The target is the phosphocarrier protein HPr from Mycoplasmatota.

Target sequence: MIREEFVITYPHGLHARPATMLVGKAAQFDSVIELEFNKRTVNLKSIMGVLSLGVPENSPFIVKIEGIDEQSAMAAIRVVVTEINQLPTFYSAH

Starting antibody Fv, numbered sequentially along each chain: VH: DVQLQQSGAELVRPGASVKLSCKASGYTFTNLSIHWVKQTPVHGLEWIGAIVLNSGKNAYSQKFKGKATKTADKSSSTAYMELRSLTSEDSAVYYCTIMRLLYPEYNYWGQGTLVTVSS VL: DIVMTQSPKSMSMSVGERVTLSCKASENIGNYVSWYQQKPEQSPKLLIYGASNRYTGVPDRFTGSGSATDFTLTLSSVQAEDLADYYCGQYKNYPRTFGAGTKLELK

Modelled complex:
Amino acid sequence: MIREEFVITYPHGLHARPATMLVGKAAQFDSVIELEFNKRTVNLKSIMGVLSLGVPENSPFIVKIEGIDEQSAMAAIRVVVTEINQLPTFYSAH
Amino acid sequence: DVQLQQSGAELVRPGASVKLSCKASGYTFTNLSIHWVKQTPVHGLEWIGAIVLNSGKNAYSQKFKGKATKTADKSSSTAYMELRSLTSEDSAVYYCTIMRLLYPEYNYWGQGTLVTVSS
Amino acid sequence: DIVMTQSPKSMSMSVGERVTLSCKASENIGNYVSWYQQKPEQSPKLLIYGASNRYTGVPDRFTGSGSATDFTLTLSSVQAEDLADYYCGQYKNYPRTFGAGTKLELK
């Protein structure tokens, strides 16, 4: 069992695209992965569960992982959160 | 409800092998892990290892590498553990268990299988 | 391997007494401690996970506490049905490890 705190700095937080990237990565692992925010806990492998939390940008959330591949899973979660936070932001065109 | 049904008691000779089974029923997780635990009066509860039913991925306690081999049959939701080169030290009750301690939590234990190694 | 040390080895109690069982980890394990009850001829049953969370169906008289290395299980008022062996276990790292147990007996 391991846990780590993360922050999404991409605009609007864990909305559709960041949530899809995070859930898609988490689904590749055998471990149980949960996401906790605001005293609520959901399965990080469930897109509907993650979206239901409404995690805003710059708000800490907790990932807990337990299983045979928990170390690899957490390493992958770190990578994908970094990728999400480095996504190009949409710019004002006019 | 979740159930873990274990195979019956075994009386075996030293040097033989035994294969224990644990059938899971009552739910559908694609990544269910079955853990194996040995119990003796002397050592108490000892974790042997775990196997993911769907993928067959294994973890072992170092103490039990070479003694125990775990396999799984996904189609029947059954985990197996073979104990080889049996000695009197292998006489124990062996449990299979689901130890999911993250949301949603599930903890279920099989009824245990008594293995007695005697000459 | 993380060593879990339980004390006492056994204790005799009267119904209604408050009981505190101790479990110490050989290194910091955060709150990744579980407590199990085992009655004679039965499988272990989960009581507490995450050091302090009661599993489904566990009576309120069972309270887990502690963090890092020092953990306790408290029964606020022992019932006759609570006479069993109690084990702590850690799930911070593999291999998972258990304490040697505490036997709770009726006087």
């Amino acid at each position: 069992m391991i846990r780590e705190e993360f922050v999404i700095t991409y605009p609007h937080g864990l909305h559709a695209r960041p949530a899809t990237m995070l859930v898609g990565k988490a689904a590749q692992f055998d471990s149980v992965i949960e996401l906790e925010f605001n005293k609520r806990t959901v399965n990080l492998k469930s897109i509907m569960g993650v979206l239901s939390l409404g995690v805003p940008e710059n708000s800490p959330f907790i990932v807990k992982i337990e299983g045979i591949d928990e170390q690899s899973a957490m390493a992958a979660i770190r990578v994908v959160v970094t990728e999400i936070n480095q996504l190009p932001t949409f710019y004002s065109a006019h | 409800d979740v159930q873990l049904q274990q195979s019956g008691a075994e009386l075996v000779r030293p040097g033989a092998s035994v294969k224990l089974s644990c059938k899971a029923s009552g739910y559908t997780f694609t990544n269910l892990s079955i853990h194996w635990v040995k119990q003796t009066p002397v050592h108490g509860l000892e974790w042997i290892g775990a196997i993911v039913l769907n993928s067959g991925k294994n973890a072992y306690s170092q103490k039990f590498k070479g003694k125990a081999t775990k396999t799984a049959d996904k189609s029947s939701s059954t985990a197996y553990m073979e104990l080889r080169s049996l000695t009197s030290e292998d006489s124990a009750v062996y449990y299979c268990t689901i130890m999911r301690l993250l949301y949603p939590e599930y903890n279920y234990w099989g009824q245990g299988t008594l293995v007695t190694v005697s000459s | 391997d993380i060593v879990m040390t339980q004390s006492p080895k056994s204790m005799s109690m009267s119904v209604g007494e408050r009981v505190t069982l101790s479990c110490k980890a050989s290194e910091n394990i955060g709150n990744y401690v579980s407590w199990y009850q085992q009655k004679p001829e039965q499988s272990p049953k989960l009581l507490i996970y995450g050091a302090s969370n009661r599993y489904t169906g566990v009576p309120d008289r069972f309270t887990g506490s502690g963090s890092a290395t020092d953990f306790t299980l408290t029964l606020s008022s022992v019932q006759a049905e609570d006479l069993a062996d109690y084990y702590c276990g850690q799930y911070k790292n593999y291999p998972r490890t258990f304490g040697a147990g505490t036997k709770l007996e009726l006087k």

All structures and binding changes described here came from a prediction model's assessment of each variant's interface, not from measurement.

## Round 1: heavy Y103R

Heavy Y103, which hydrogen-bonded through its backbone to target E34 and rested on target T41, became arginine. The mutation was predicted to be strongly deleterious. The model could not place the variant reliably, leaving the cause unclear, and the starting design remained the parent sequence.

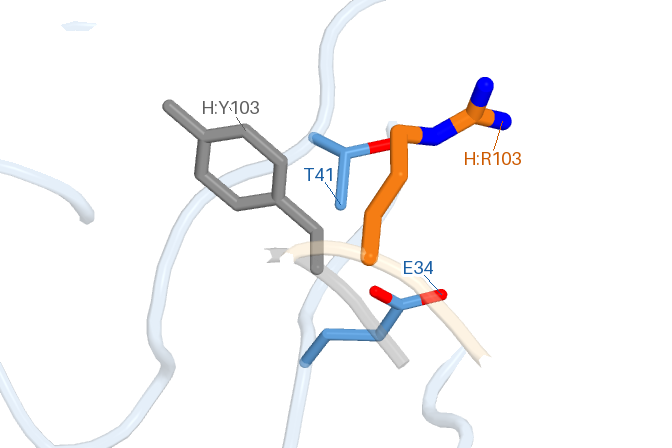
Heavy Y103R overlaid on the parent's pose, with the old side chain gray, the new one orange, and target E34 and T41 blue. Here and below, any dashes link polar atoms that lie close in one sampled model; the text follows the consensus of the predictions, so the two can differ.

## Round 2: heavy R100W and L101F, light Y32M

Heavy R100 lay against target V32, heavy L101 had no consistent partner, and light Y32 touched target M1 and R3. With tryptophan, phenylalanine and methionine in their places, the variant outperformed the parent sequence in silico and replaced it.

Heavy W100 retained target V32 and light M32 retained target M1. Heavy F101 packed against target E66, which also gained hydrogen bonds from the backbones of heavy F101 and L102 while losing one from light Y94. Heavy Y103 traded its earlier contacts for side-chain contacts with target V32 and E34. Better seating of heavy CDR3 may explain the gain, though no single mutation can be credited.

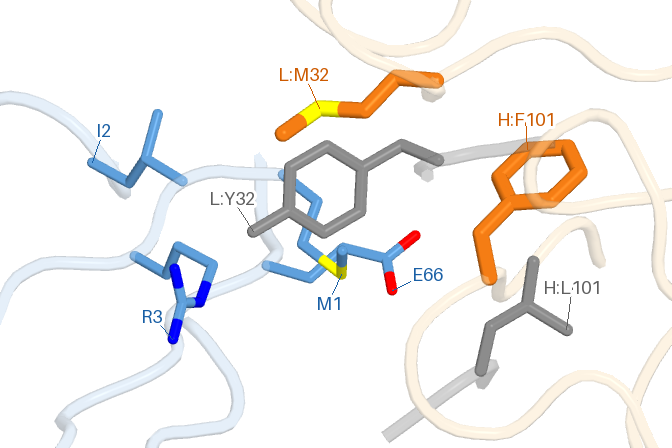
Light Y32M and heavy L101F near target M1, I2, R3 and E66.

## Round 3: heavy N31D, light Y91K

Heavy N31 hydrogen-bonded to the backbone of target D30, while light Y91 held target M1 through packing and a backbone hydrogen bond. Introducing aspartate and lysine was computed to be highly unfavorable. No dependable complex emerged, but repulsion from target D30 or a charge beside the nonpolar methionine could be responsible.

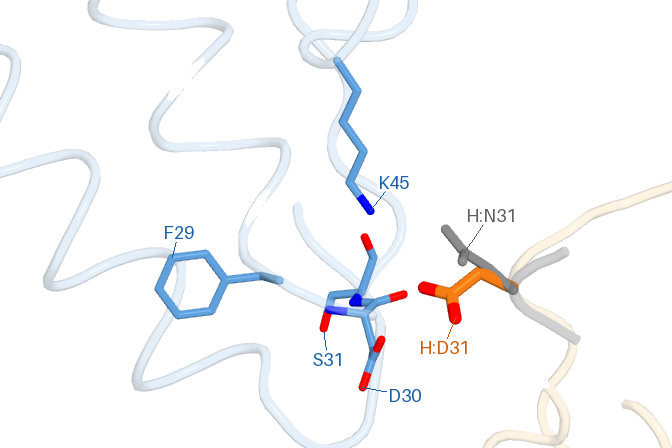
Heavy N31D overlaid on the parent's pose near target F29, D30, S31 and K45.

## Round 4: heavy A50T, light R96T

Threonine replaced both heavy A50, which grazed target I68, and light R96, which formed a salt bridge with target E66. By the model, this variant was far less likely to bind. Its placement was uncertain; losing the salt bridge is a plausible cause, although crowding at heavy 50 is also possible.

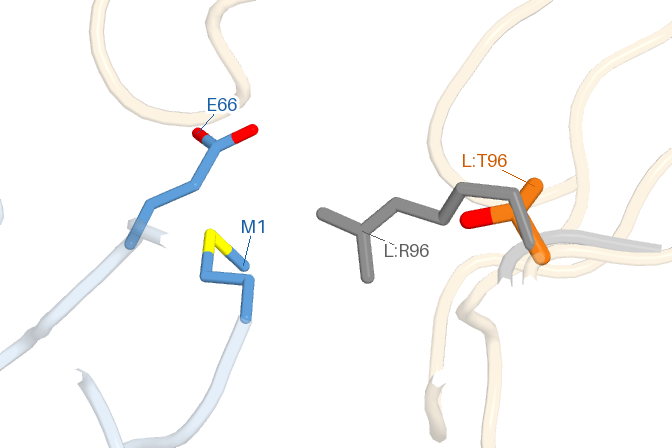
Light R96T overlaid on the parent's pose near target M1 and E66.

## Round 5: light Y91L

Light Y91, the partner of target M1, was changed alone to leucine. The variant underperformed in silico. The backbone hydrogen bond survived, but leucine did not pack against the methionine, and heavy Y103 lost its packing on target E34. A new contact between heavy F101 and target M1 apparently did not compensate.

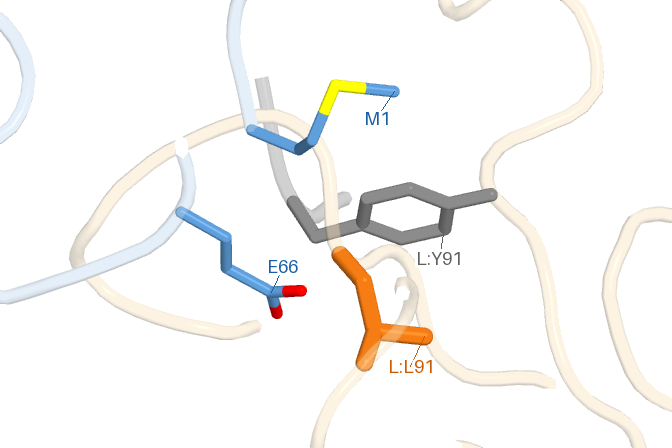
Light Y91L beside target M1 and E66.

## Round 6: heavy Y103F

Heavy Y103 lay against target V32 and E34 and hydrogen-bonded to the latter. Removing its hydroxyl was predicted to be neutral, and the parent sequence was retained. Phenylalanine preserved both packing contacts, suggesting that the hydrogen bond added little.

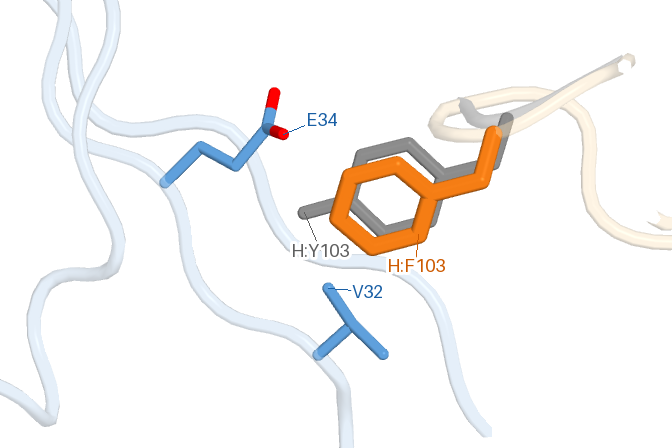
Heavy Y103F beside target V32 and E34.

## Round 7: heavy Y103R

The same tyrosine, still against target V32 and E34, was again mutated to arginine. This time the change was computed to be favorable, and it entered the parent sequence. Heavy R103 touched target V32 and formed a salt bridge with target E34, while heavy W100 reached target G67. The contrast with round 1 suggests that the round 2 mutations had positioned the loop so that the charges could pair.

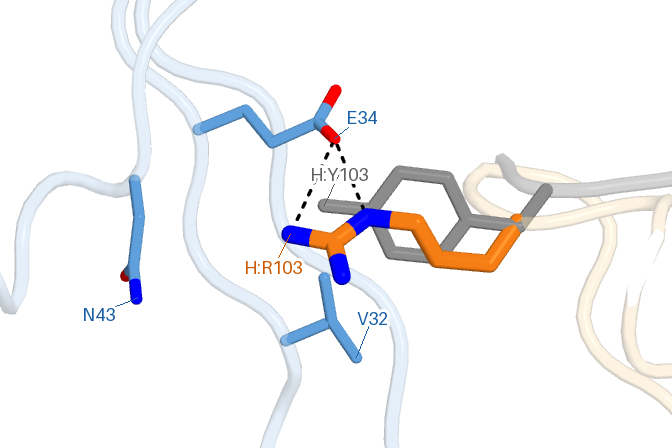
Heavy Y103R near target V32, E34 and N43.

## Round 8: heavy V52N, light K92I

Heavy V52, touching target D30 and I68, became asparagine, and light K92, bonded backbone to backbone with target M1, became isoleucine. The pair was predicted to be deleterious. Heavy N52 kept only target D30, and light I92 lost the hydrogen bond. Either loss may have mattered.

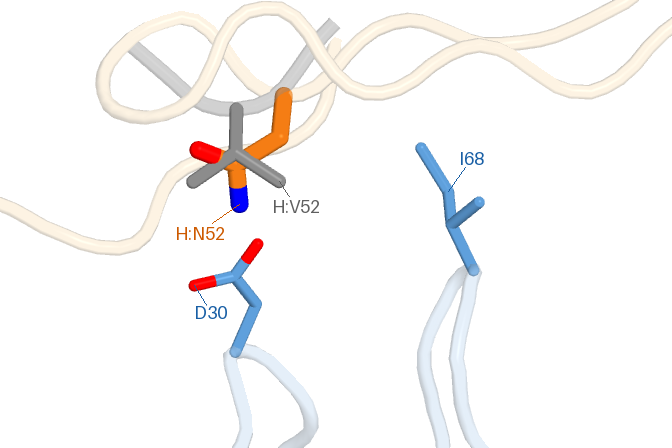
Heavy V52N beside target D30 and I68.

## Round 9: heavy S33D and V52T

Aspartate replaced heavy S33, which had no stable contact, and threonine replaced heavy V52 beside target D30 and I68. The variant was more likely to bind, by the model, and became the parent sequence.

Heavy D33 only brushed target G67 and I68, and heavy T52 kept only target D30. Elsewhere, heavy N31 gained packing on target V32, and light Y94 hydrogen-bonded to the backbone of target G67. The benefit may therefore have been indirect, and it cannot be assigned to either mutation.

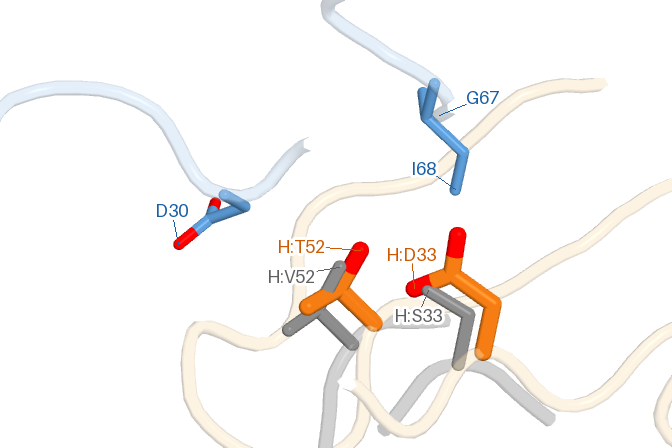
Heavy V52T and S33D near target D30, G67 and I68.

## Round 10: heavy R103L, light K92L

Heavy R103 paired with target E34, and light K92 bonded to the backbone of target M1. Leucine at both positions was computed to be highly unfavorable. Both interactions vanished, as did the packing of heavy F29 and N31 on target V32. The leucines made only glancing contacts, probably too little to compensate.

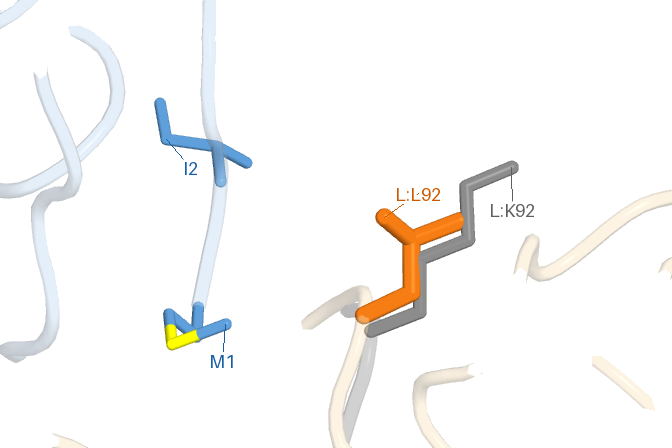
Light K92L beside target M1 and I2.

## Round 11: heavy D33F

Heavy D33, at the fringe of target G67 and I68, became phenylalanine. This variant underperformed in silico. The ring packed against target D30, G67 and I68, but both contacts gained elsewhere in round 9 disappeared, suggesting that its bulk displaced useful neighbors.

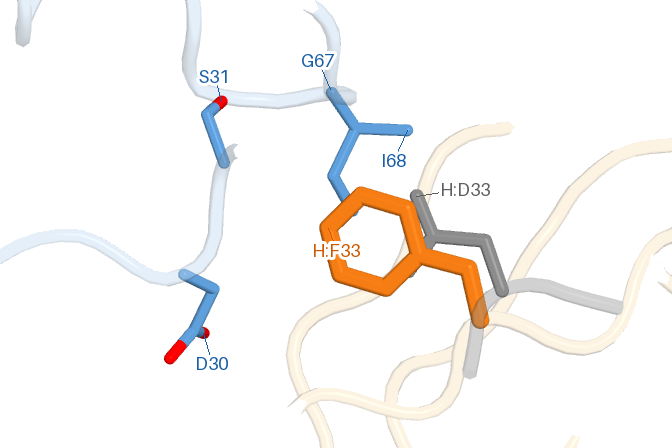
Heavy D33F near target D30, S31, G67 and I68.

## Round 12: heavy R103Y

Heavy R103, salt-bridged to target E34, was returned to tyrosine. The reversion was predicted to be strongly deleterious. Tyrosine recovered its packing and its hydrogen bond to target E34, but heavy F29 and N31 lost target V32. Arginine seemed to suit both the nearby charge and the surrounding loops better.

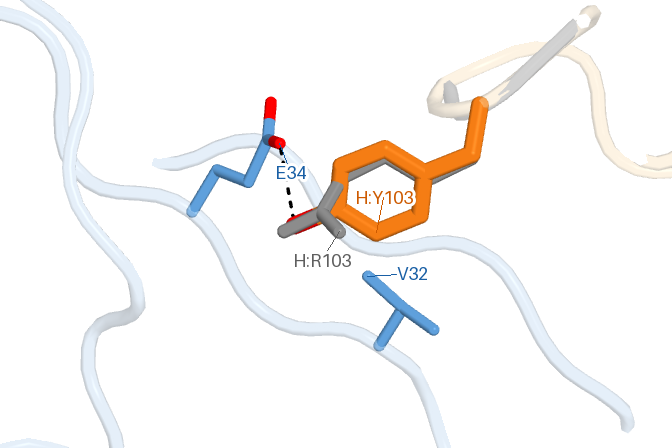
Heavy R103Y beside target V32 and E34.

## Round 13: heavy I51M, S55Q and L102D

Heavy I51 skimmed target I68, heavy S55 hydrogen-bonded to target D30, and heavy L102 nestled among target M1, V32, K64, I65 and E66. Changed to methionine, glutamine and aspartate, they gave a variant that greatly underperformed in silico. No reliable pose was found. Burying a carboxylate near target E66 was a likely penalty, though it was not tested alone.

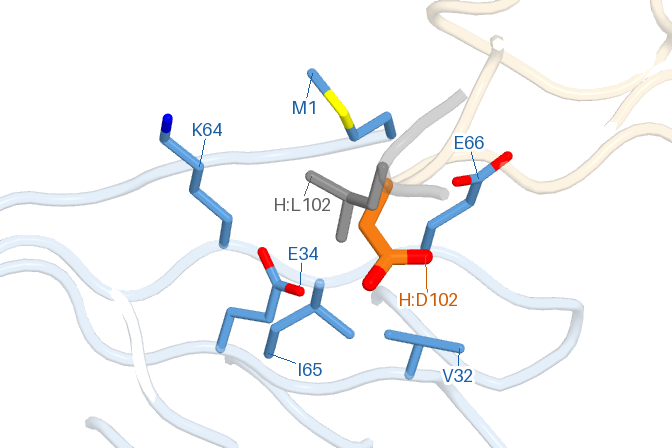
Heavy L102D overlaid on the parent's pose among target M1, V32, E34, K64, I65 and E66.

## Round 14: heavy A59I

Heavy A59, resting on target I68, was enlarged to isoleucine. The mutation was computed to be neutral and was not kept. Isoleucine touched the same residue, so the added bulk apparently found nothing further to grip.

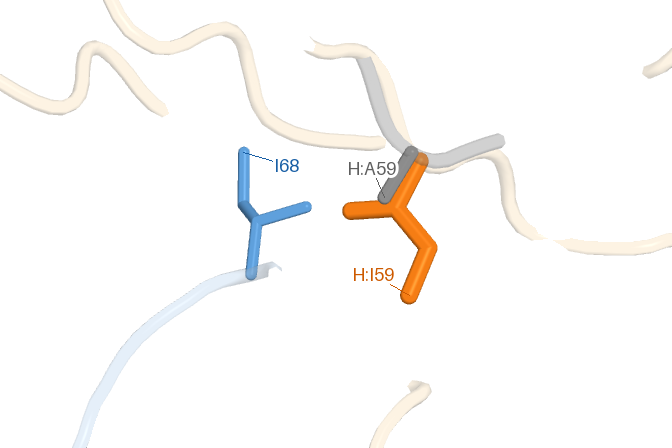
Heavy A59I beside target I68.

## Round 15: heavy A50P and F101V

Proline replaced heavy A50, at the edge of target I68, and valine replaced heavy F101, which held target E66 by packing and a backbone hydrogen bond. The model found binding far less likely and gave no trustworthy complex. Proline and branched valine both restrict the backbone, so either could have distorted the binding loops.

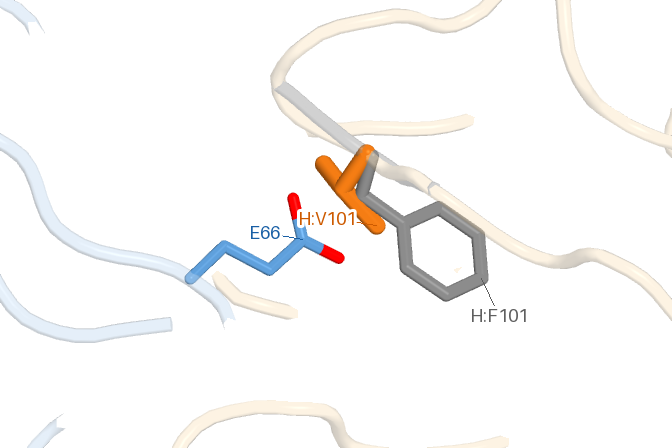
Heavy F101V overlaid on the parent's pose beside target E66.

## Round 16: light Y94R

Light Y94 lay across target G67, I68 and E70 and hydrogen-bonded to the glycine's backbone. Arginine here was predicted to be deleterious. It bonded to the backbones of target G67 and I68 but packed only on the latter, and other contacts lapsed, including the bond from light K92 to target M1. The flat ring probably fitted this loop better.

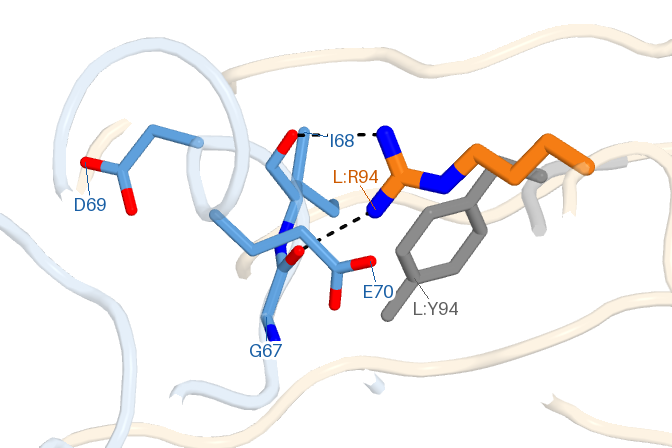
Light Y94R near target G67, I68, D69 and E70.

## Round 17: heavy N58W, light Y91V

Heavy N58, which scarcely reached target I68, became tryptophan, and light Y91, against target M1, became valine. The variant performed about like the parent sequence in silico and was not adopted. As in round 5, light 91 kept only its backbone bond, and heavy F101 met target M1. The contacts do not explain why this variant fared differently.

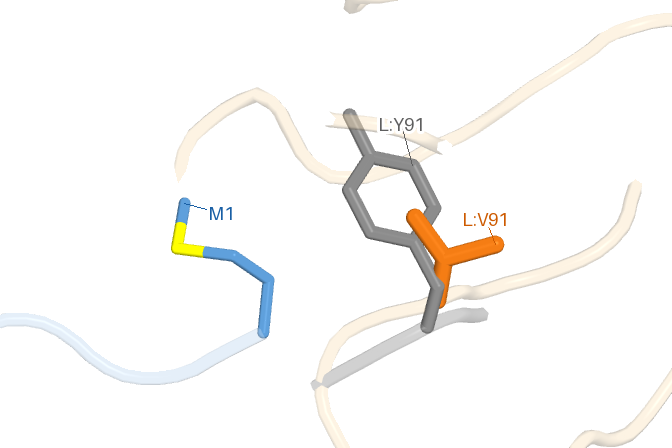
Light Y91V beside target M1.

## Round 18: heavy I51W

Heavy I51, in marginal contact with target I68, became tryptophan. The mutation was predicted to be neutral, and the parent sequence stood. Tryptophan found no steady partner, while heavy T52 gained target I68. The heavy R103 salt bridge and the light Y94 hydrogen bond both disappeared, suggesting that neither was indispensable.

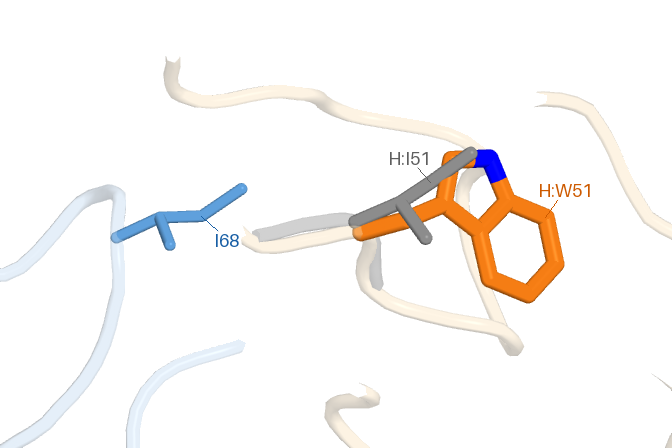
Heavy I51W near target I68.

## What the predictions favor

The best design came from round 9 and far outperformed the start in silico. It carried heavy S33D, V52T, R100W, L101F and Y103R, with light Y32M.

Final sequence: VH: DVQLQQSGAELVRPGASVKLSCKASGYTFTNLDIHWVKQTPVHGLEWIGAITLNSGKNAYSQKFKGKATKTADKSSSTAYMELRSLTSEDSAVYYCTIMWFLRPEYNYWGQGTLVTVSS VL: DIVMTQSPKSMSMSVGERVTLSCKASENIGNMVSWYQQKPEQSPKLLIYGASNRYTGVPDRFTGSGSATDFTLTLSSVQAEDLADYYCGQYKNYPRTFGAGTKLELK

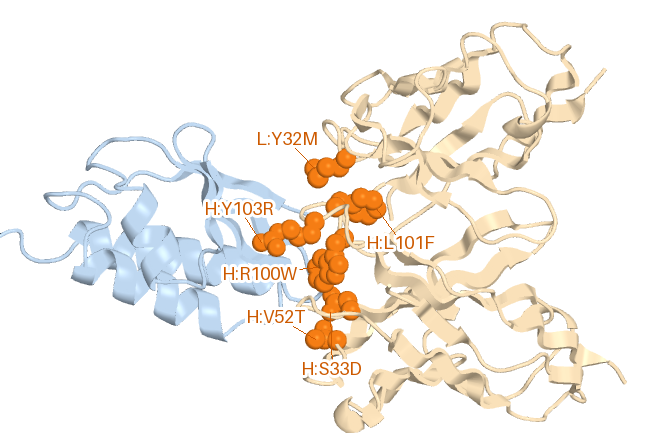
The final complex, with the target pale blue, the binder pale orange, and side chains that differ from the start as orange spheres.

The predictions favor a hydrophobic heavy CDR3, with W100, F101 and L102 covering the target strands around V32 and E66 and supplying backbone hydrogen bonds. Around this core, they favor positive partners for the target's acids: light R96 for E66, heavy K57 (never varied) for D30 and D69, and, once the round 2 mutations are present, heavy R103 for E34. Small polar residues at heavy 31, 52 and 55 line target D30. Light Y91 and K92 hold target M1 by its backbone, and light Y94 lays a ring over target G67 and I68.

The predictions argue against a bulky ring at heavy 33, arginine at light 94 and leucine at light 91. Less certainly, because the mutations came in groups, they disfavor new charges at heavy 31, heavy 102 or light 91, aliphatic residues at light 92, changes at heavy 50, and removal of light R96.